# An antibody Fv against a polyhydroxyalkanoic acid system protein

A phenylalanine projecting from a helix marked the center of this site, on the polyhydroxyalkanoic acid system protein of a Planctomycetaceae bacterium. Nonpolar residues preceded it, and an arginine and a lysine followed close behind.

Target sequence: MPAFNAETPHVLGQSEAVERLKSFVDNIREQFKEQVSEMNGEWDDSSLQFSLTTYGFTITGTLNVEDNRVHVDGQLPFAAVAFRGKIQQAIEQELSRALA

Starting antibody Fv: VH: QVQLQESGPGLVKPSETLSLTCTVSGGSLSNSYFSWVRQPPGKGLEWIGYITLLGLADYNPSLKSRLTISVDMSKSQFSLTLSSATAADTAVYYCARNYGLIGEPLKDYWGQGTLVTVSS VL: DIVMTQSPLSLPVTPGEPASISCRSSQSLVDSYGDNLLAWYLQKPGQSPQLLIYLASNRASGVPDRFSGSGSGTDFTLKISRVEAEDVGVYYCMQTFDDVFTFGQGTRLEIK

This is the structural model for those sequences.
Amino acid sequence: MPAFNAETPHVLGQSEAVERLKSFVDNIREQFKEQVSEMNGEWDDSSLQFSLTTYGFTITGTLNVEDNRVHVDGQLPFAAVAFRGKIQQAIEQELSRALA
Amino acid sequence: QVQLQESGPGLVKPSETLSLTCTVSGGSLSNSYFSWVRQPPGKGLEWIGYITLLGLADYNPSLKSRLTISVDMSKSQFSLTLSSATAADTAVYYCARNYGLIGEPLKDYWGQGTLVTVSS
Amino acid sequence: DIVMTQSPLSLPVTPGEPASISCRSSQSLVDSYGDNLLAWYLQKPGQSPQLLIYLASNRASGVPDRFSGSGSGTDFTLKISRVEAEDVGVYYCMQTFDDVFTFGQGTRLEIK
Repeated sequence: MPAFNAETPHVLGQSEAVERLKSFVDNIREQFKEQVSEMNGEWDDSSLQFSLTTYGFTITGTLNVEDNRVHVDGQLPFAAVAFRGKIQQAIEQELSRALA
Repeated sequence: QVQLQESGPGLVKPSETLSLTCTVSGGSLSNSYFSWVRQPPGKGLEWIGYITLLGLADYNPSLKSRLTISVDMSKSQFSLTLSSATAADTAVYYCARNYGLIGEPLKDYWGQGTLVTVSS
Repeated sequence: DIVMTQSPLSLPVTPGEPASISCRSSQSLVDSYGDNLLAWYLQKPGQSPQLLIYLASNRASGVPDRFSGSGSGTDFTLKISRVEAEDVGVYYCMQTFDDVFTFGQGTRLEIK
């Protein structure tokens, strides 16, 4: 499976960032229903194991929350490699907004 | 057993709209993108455009002003319209589902192609 | 647009001998993850195109081991270690790096 990465700095500290991202994740399907058809995840402390379907491509991975950044490490289907940059940019933009 | 089939008129008059539909059967549409490719008689392959589910699309710049690609997930179909047809649009038109399903061997699926002739 | 240039355009081969097809792009096809976004297709006589190689070097399902892809950046090669009669057709490279995908002109492989 091809790799996927995203990273967003923040100034909230880990605990506050986790709370904001829990709310963001809970609402992502409704907020982005034109692009996102599925979102599932399980939190383990400051880490989220997720599955996201956007533009018909399913991305899976782990979102890790640190005191001064959030980083995502995952994988996507081979067909999505041509669109990987657009998907990464969109995810980083929305994470930045959620953590602002 | 994913199968794709092009359908539409084989003859189009100059200045009219060329319209084709690709019907996808035998599998999920997820984790793929869908392409239109054409081949003028005796010539090479020309990429027309692609579309993903939920409508991310890009088009060949030489055709973009006349071209629309769309998807109807409820019918498992994607379509091509090319307005203001000319003789230069005469070609075999192929539709394709690019890359396989998750958990299956990686390959493309192509229709058999359909000849569209633009002629008076 | 990214221009894809193939050579040779015509390739007569004796059965059992190797064949090599070159594809050159007008700009690098390496993305920020280090992947080369280049595919090879074969169109056998009277048939639709079929995927042979994806991401420059990976064989698609069902493609024989005698086919291999190599190269990076702007220069790519498809090799057939021992040509068989069923390999006759036109070979195309295609880039998927840019939003606008492009094919090479094609290389016609024939048995002489």

Numbering is sequential along each chain, following no antibody scheme. Binder residues are marked heavy or light, and unmarked residues belong to the target. Every structure and effect was computed, with nothing measured in a laboratory.

In the starting model that phenylalanine, Phe83, lay among heavy Tyr33, heavy Tyr50, heavy Thr52 and heavy Leu56. Arg84 formed salt bridges with light Asp31 and light Asp35, as Lys86 did with heavy Asp58 and light Asp99. Each step was made on the working design, the best so far, and compared with it.

1. Light Phe101→Trp, in CDR-L3, was computed to be favorable. The phenylalanine had only grazed Ala82, whereas the tryptophan lay against both Ala82 and Phe83. The larger indole probably filled space beside this nonpolar part of the helix. Although heavy Tyr99 lost contact with Phe78, the substitution entered the working design.

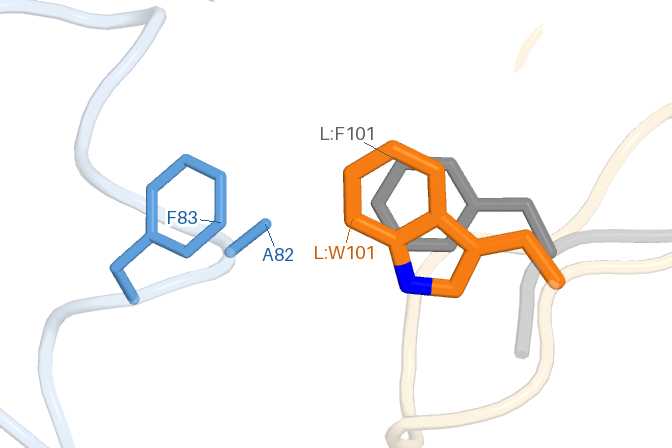
Light Phe101→Trp beside Ala82 and Phe83, with the old side chain gray, the new one orange and target residues blue. The close-ups each come from a single predicted structure, whose polar contacts are dashed; the description keeps to bonds found in a majority of the models.

2. Light Leu37→Tyr, in CDR-L1, was computed to be strongly unfavorable. The leucine had scarcely reached Val81 and Ala82. Tyrosine rested on both and hydrogen-bonded to Arg84 and the Val81 backbone, while heavy Tyr99 regained Phe78 and light Tyr33 lost its packing against Asn5. These mostly richer contacts did not explain the result, though burying a bulky polar ring may have carried a cost. Leucine stayed.

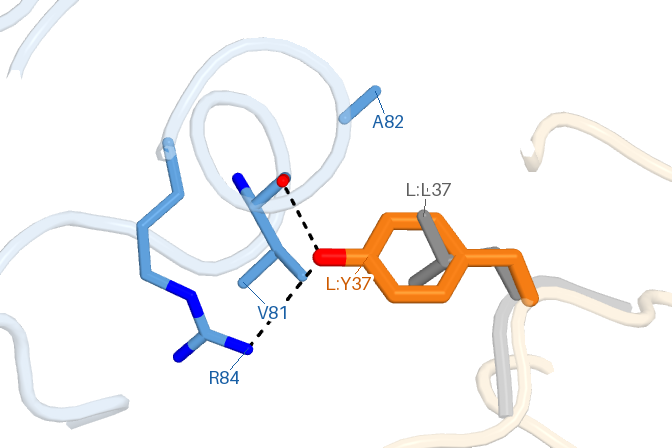
Light Leu37→Tyr with Val81, Ala82 and Arg84.

3. The computed effect of heavy Ser32→Val, in CDR-H1, was unfavorable. Either side chain only brushed Phe57 and Ala79. Elsewhere, heavy Tyr50 gained a hydrogen bond to Lys86, and heavy Thr52 to the Tyr55 backbone. Nothing at the interface accounted for the decline, so the branched, nonpolar valine may have fitted poorly within its own loop. Serine was retained.

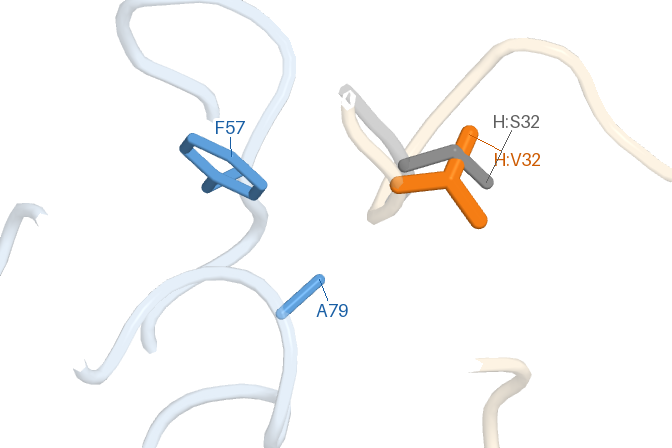
Heavy Ser32→Val near Phe57 and Ala79.

4. Heavy Ser30→Arg, heavy Leu54→Phe and light Tyr33→Leu were together computed to be favorable. In CDR-H1, a serine that had hardly met Gly56 became an arginine long enough to hydrogen-bond to Ser37. In CDR-H2, the leucine had touched Gln35 and Tyr55, and the phenylalanine covered Tyr55 and Gly56, where the lack of a side chain can let a flat ring approach the backbone. In CDR-L1, the tyrosine had contacted Ala3, Phe4, Asn5 and Arg84, with hydrogen bonds to Gln88 and the Asn5 backbone, but leucine kept only Arg84. Light Leu55 also gained Val81, and heavy Thr52 lost Phe57. All three substitutions were carried forward, their separate contributions unresolved.

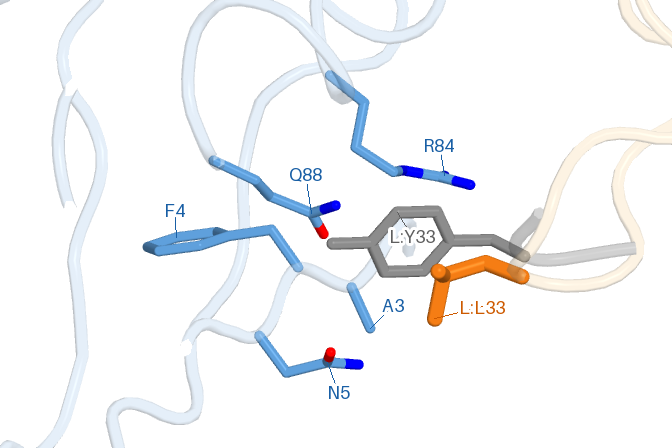
Light Tyr33→Leu with Ala3, Phe4, Asn5, Arg84 and Gln88.

5. Light Leu33→Phe was computed to be about neutral. The ring extended the leucine's contact with Arg84 to Ala3, Phe4, Asn5 and Gln88, and light Leu37 settled against Ala82. Covering more of this edge of the site apparently added little, and the working design kept leucine.

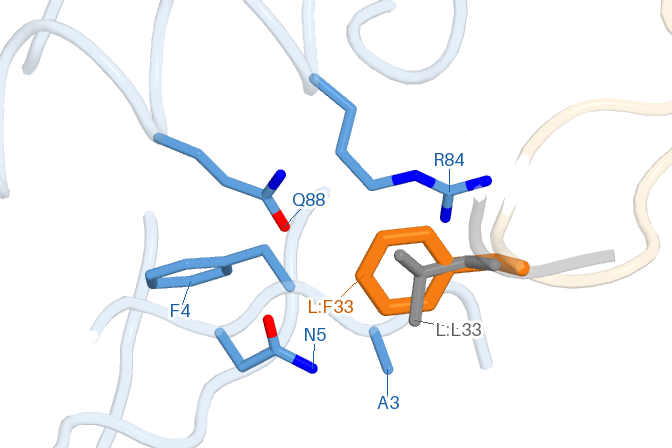
Light Leu33→Phe with Ala3, Phe4, Asn5, Arg84 and Gln88.

6. In CDR-H3, heavy Ile102→Trp was computed to be highly unfavorable. Isoleucine had nestled among Ile59, Thr60, Gln75, Leu76 and Pro77. Tryptophan kept these neighbors and added Thr58, while heavy Thr52 regained Phe57. No lost contact explained the penalty, but the rigid indole may have been too large for a surface that already suited isoleucine. The substitution was discarded.

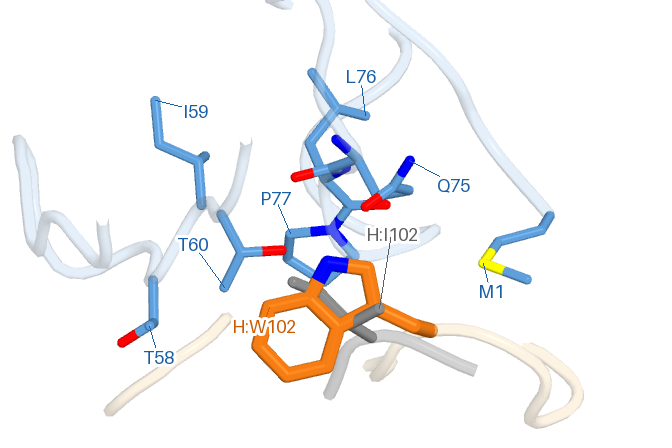
Heavy Ile102→Trp among Thr58, Ile59, Thr60, Gln75, Leu76 and Pro77.

7. Heavy Leu56→Lys, in CDR-H2, was computed to be unfavorable. Leucine had lain against Tyr55, Phe83 and Lys86. The lysine still touched Tyr55 and Lys86, but it gave up Phe83 and brought its positive charge close to that of Lys86. Heavy Thr52 also lost Tyr55, while heavy Ile102 reached Met1. Repulsion and poorer cover of the central ring were the likely costs, and leucine remained.

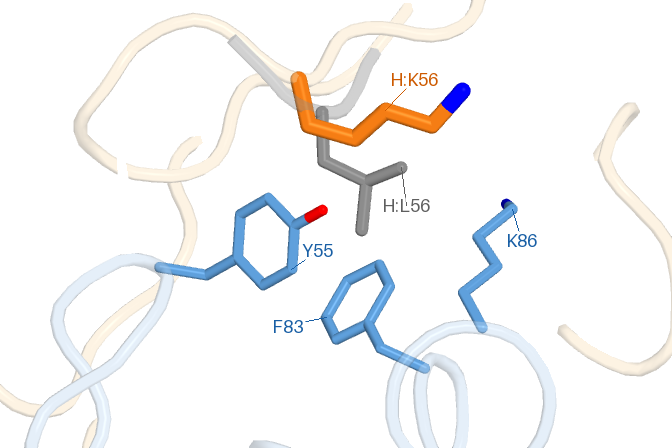
Heavy Leu56→Lys beside Tyr55, Phe83 and Lys86.

8. For heavy Ser32→Leu, the computed effect was strongly unfavorable. The serine had made only glancing contact with Phe57, yet the variant could not be placed reliably on the target and was dropped. Taken with the valine of step 3, this suggested that the position needed a small or polar residue, perhaps to preserve the shape of CDR-H1.

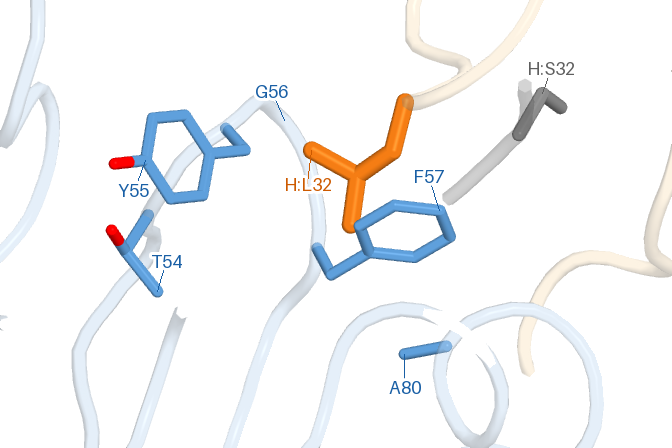
Heavy Ser32→Leu, laid onto the earlier design's pose, near Tyr55, Gly56, Phe57 and Ala80.

9. Heavy Thr52→Ala, in CDR-H2, was computed to be very unfavorable. Threonine had touched both Tyr55 and Phe83, and the variant gave no dependable model of the complex. Removing the hydroxyl and methyl groups may have left a gap between these aromatic residues or loosened the loop. Threonine was kept.

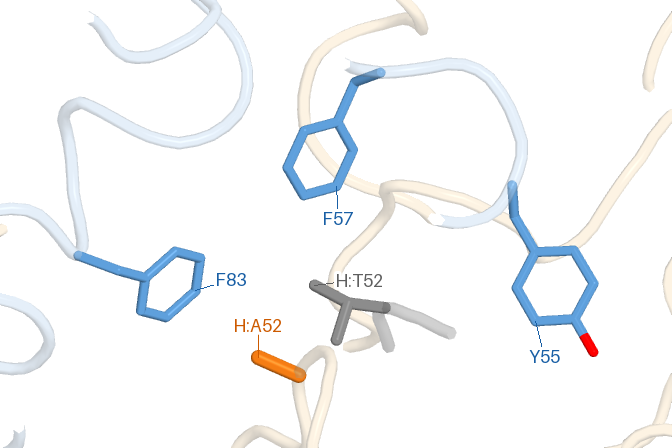
Heavy Thr52→Ala with Tyr55, Phe57 and Phe83.

10. The combination of heavy Tyr33→Phe, heavy Asp58→Asn and light Leu33→Tyr was computed to be strongly unfavorable. Heavy Tyr33, in CDR-H1, had contacted Phe57, Ala79 and Phe83. Heavy Asp58, in CDR-H2, had paired with Lys86, and light Leu33 had rested on Arg84. The new arrangement was too uncertain to read. Because earlier designs had tolerated light Tyr33, suspicion fell on the hydroxyl or the charge removed from the heavy chain, though neither was tested alone. None of the three was adopted.

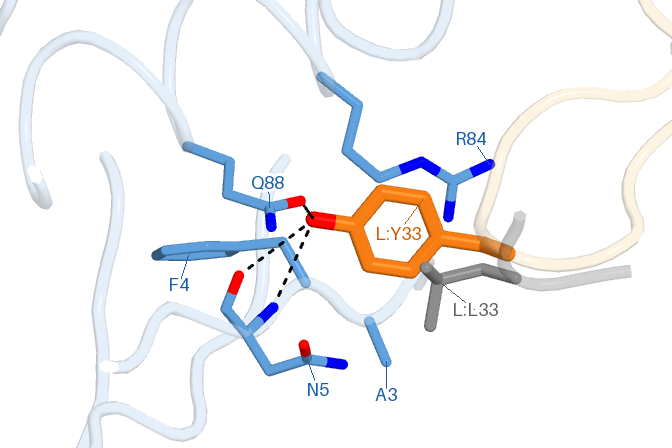
Light Leu33→Tyr with Ala3, Phe4, Asn5, Arg84 and Gln88.

11. Made together, heavy Asn31→Gln, heavy Leu53→Met and light Leu33→Trp were computed to be highly unfavorable. In CDR-H1, glutamine preserved the asparagine's hydrogen bonds to the Gly56 and Thr58 backbones and bonded further to Thr58. In CDR-H2, methionine lost the leucine's contact with Gly56 and found no lasting partner. Tryptophan spread from Arg84 onto Phe4, Gly85 and Gln88. Heavy Tyr99 gained Ala79, but heavy Thr52 lost Tyr55 and heavy Ile102 lost Ile59 and Thr60. Gains at the rim may have come at the expense of established packing, and the set was rejected.

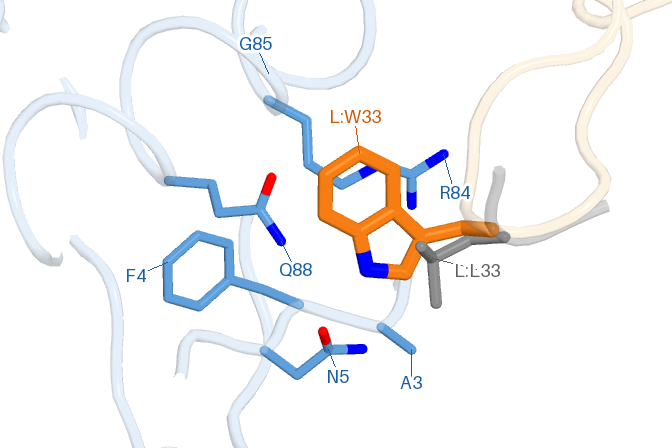
Light Leu33→Trp with Phe4, Arg84, Gly85 and Gln88.

12. Heavy Leu56→Glu, light Ser32→His and light Asp35→Lys were jointly computed to be very unfavorable. No trustworthy complex emerged, leaving only the old contacts as a guide. Glutamate put a charge where leucine had met Tyr55, Phe83 and Lys86. In CDR-L1, lysine reversed the charge of a salt-bridge partner of Arg84, and histidine replaced a serine with no consistent target contact. Either of the new charges could plausibly have done the harm. The working design was unchanged.

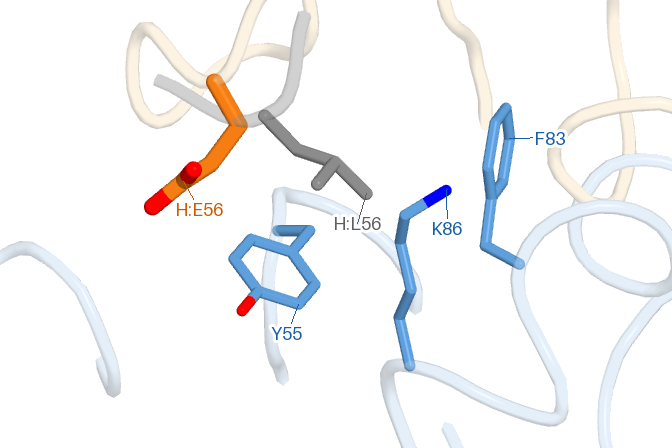
Heavy Leu56→Glu, laid onto the earlier design's pose, beside Tyr55, Phe83 and Lys86.

13. Light Tyr54→Thr, in the framework, was computed to make little difference. The tyrosine had leaned on Phe78, which threonine hardly reached, but light Asn58 came into contact with that ring. With heavy Leu106 and light Leu55 also around Phe78, the tyrosine seemed dispensable. The substitution offered no gain and was not kept.

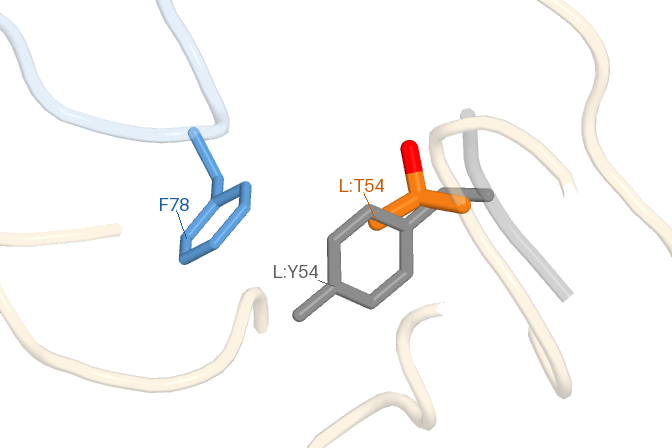
Light Tyr54→Thr beside Phe78.

14. Heavy Asn31→Leu, heavy Leu53→Phe and light Thr96→Phe were computed to be strongly unfavorable as a group. The asparagine had hydrogen-bonded to the Gly56 and Thr58 backbones, the leucine had covered Gly56, and the threonine, in CDR-L3, had skimmed Ala82. The variant's position on the target was unresolved. Losing the amide or crowding the interface with rings could each have been responsible, and all three were set aside.

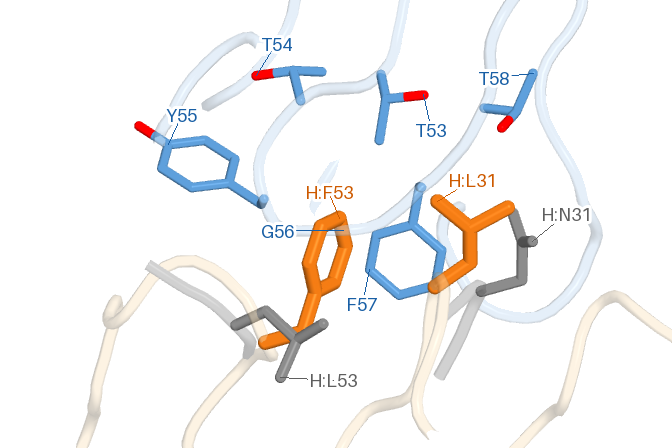
Heavy Asn31→Leu and heavy Leu53→Phe, laid onto the earlier design's pose, along the target from Thr53 to Thr58.

15. The computed effect of heavy Leu101→Ser, in CDR-H3, was essentially neutral. Both side chains made only marginal contact with Pro77. Heavy Thr52 lost Tyr55 and heavy Phe54 lost Gly56, without evident cost. A large nonpolar residue seemed unnecessary here, but with no improvement the leucine stayed.

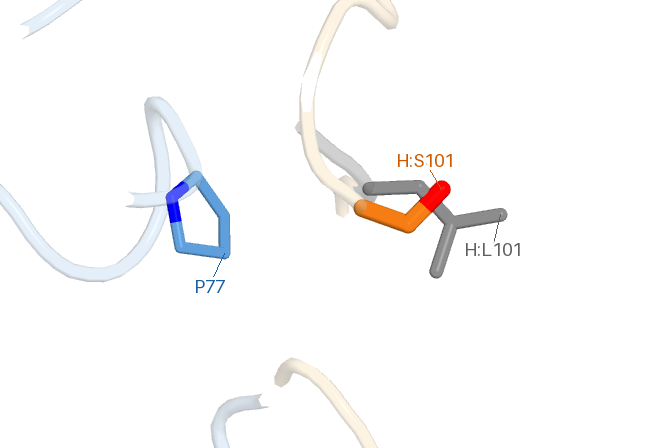
Heavy Leu101→Ser near Pro77.

16. Heavy Thr52→Trp, heavy Ile102→Pro and light Tyr54→Leu were together computed to be unfavorable. Tryptophan kept Phe83 and exchanged Tyr55 for Gly56 and Phe57. Proline held Leu76 and Pro77 and added Thr58, but gave up Ile59, Thr60 and Gln75. Leucine maintained the contact with Phe78. New hydrogen bonds joined heavy Asn31 to Thr58 and the heavy Ser32 backbone to that of Gly56. Heavy Leu53 shifted from Gly56 to Tyr55, which heavy Phe54 and heavy Leu56 both released. This rearrangement or the proline's shorter reach may have caused the decline, and the set was not adopted.

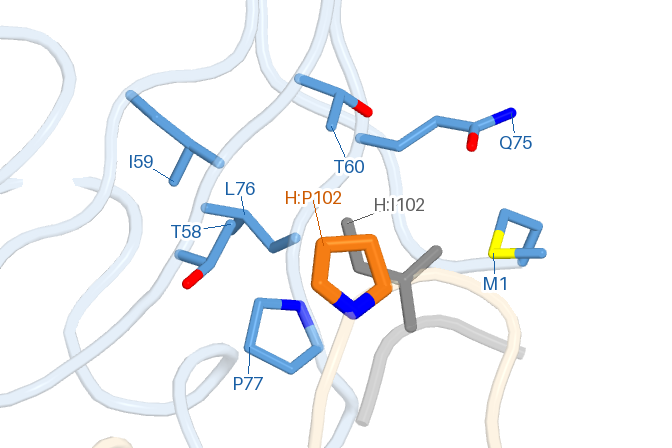
Heavy Ile102→Pro among Thr58, Ile59, Thr60, Gln75, Leu76 and Pro77.

The best design overall was that of step 4, carrying heavy Ser30→Arg, heavy Leu54→Phe, light Tyr33→Leu and light Phe101→Trp. It was computed to be far more favorable than the start, and its interface was predicted with confidence.

Final sequence: VH: QVQLQESGPGLVKPSETLSLTCTVSGGSLRNSYFSWVRQPPGKGLEWIGYITLFGLADYNPSLKSRLTISVDMSKSQFSLTLSSATAADTAVYYCARNYGLIGEPLKDYWGQGTLVTVSS VL: DIVMTQSPLSLPVTPGEPASISCRSSQSLVDSLGDNLLAWYLQKPGQSPQLLIYLASNRASGVPDRFSGSGSGTDFTLKISRVEAEDVGVYYCMQTFDDVWTFGQGTRLEIK

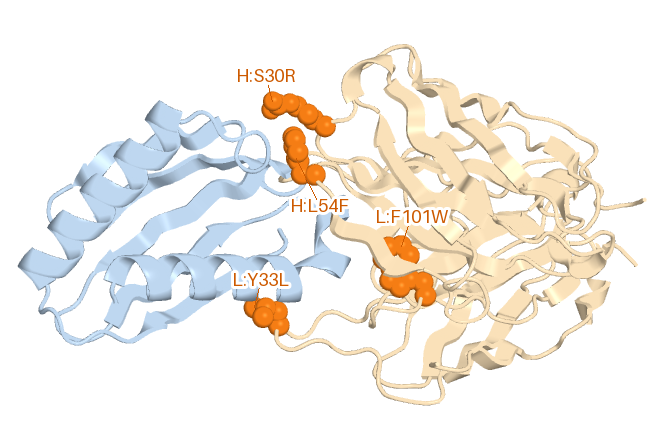
The whole final complex, with the target pale blue, the binder pale orange and side chains that differ from the start as orange spheres.

Against this target, the predictions favored close packing around Phe83, supplied by heavy Tyr33, heavy Tyr50, heavy Thr52, a nonpolar heavy Leu56 and the large ring of light Trp101, the only substitution to help when tested alone. Acidic side chains met the neighboring charges, with light Asp31 and light Asp35 at Arg84, and heavy Asp58 and light Asp99 at Lys86. The preferred design also set the polar heavy Asn31 along the Gly56 and Thr58 backbones, and the branched heavy Ile102 between Ile59 and Pro77. A long hydrogen-bond donor at heavy 30, a ring at heavy 54 and leucine at light 33 were favored as a group.

The predictions disfavored larger nonpolar residues at heavy 32, alanine at heavy 52, a positive charge beside Lys86, tyrosine at light 37 and tryptophan at heavy 102. Light 33, light 54 and heavy 101 each allowed some variation. Added contacts alone were a poor guide to predicted binding, which appeared to depend more on matching each side chain's size and charge to its surroundings.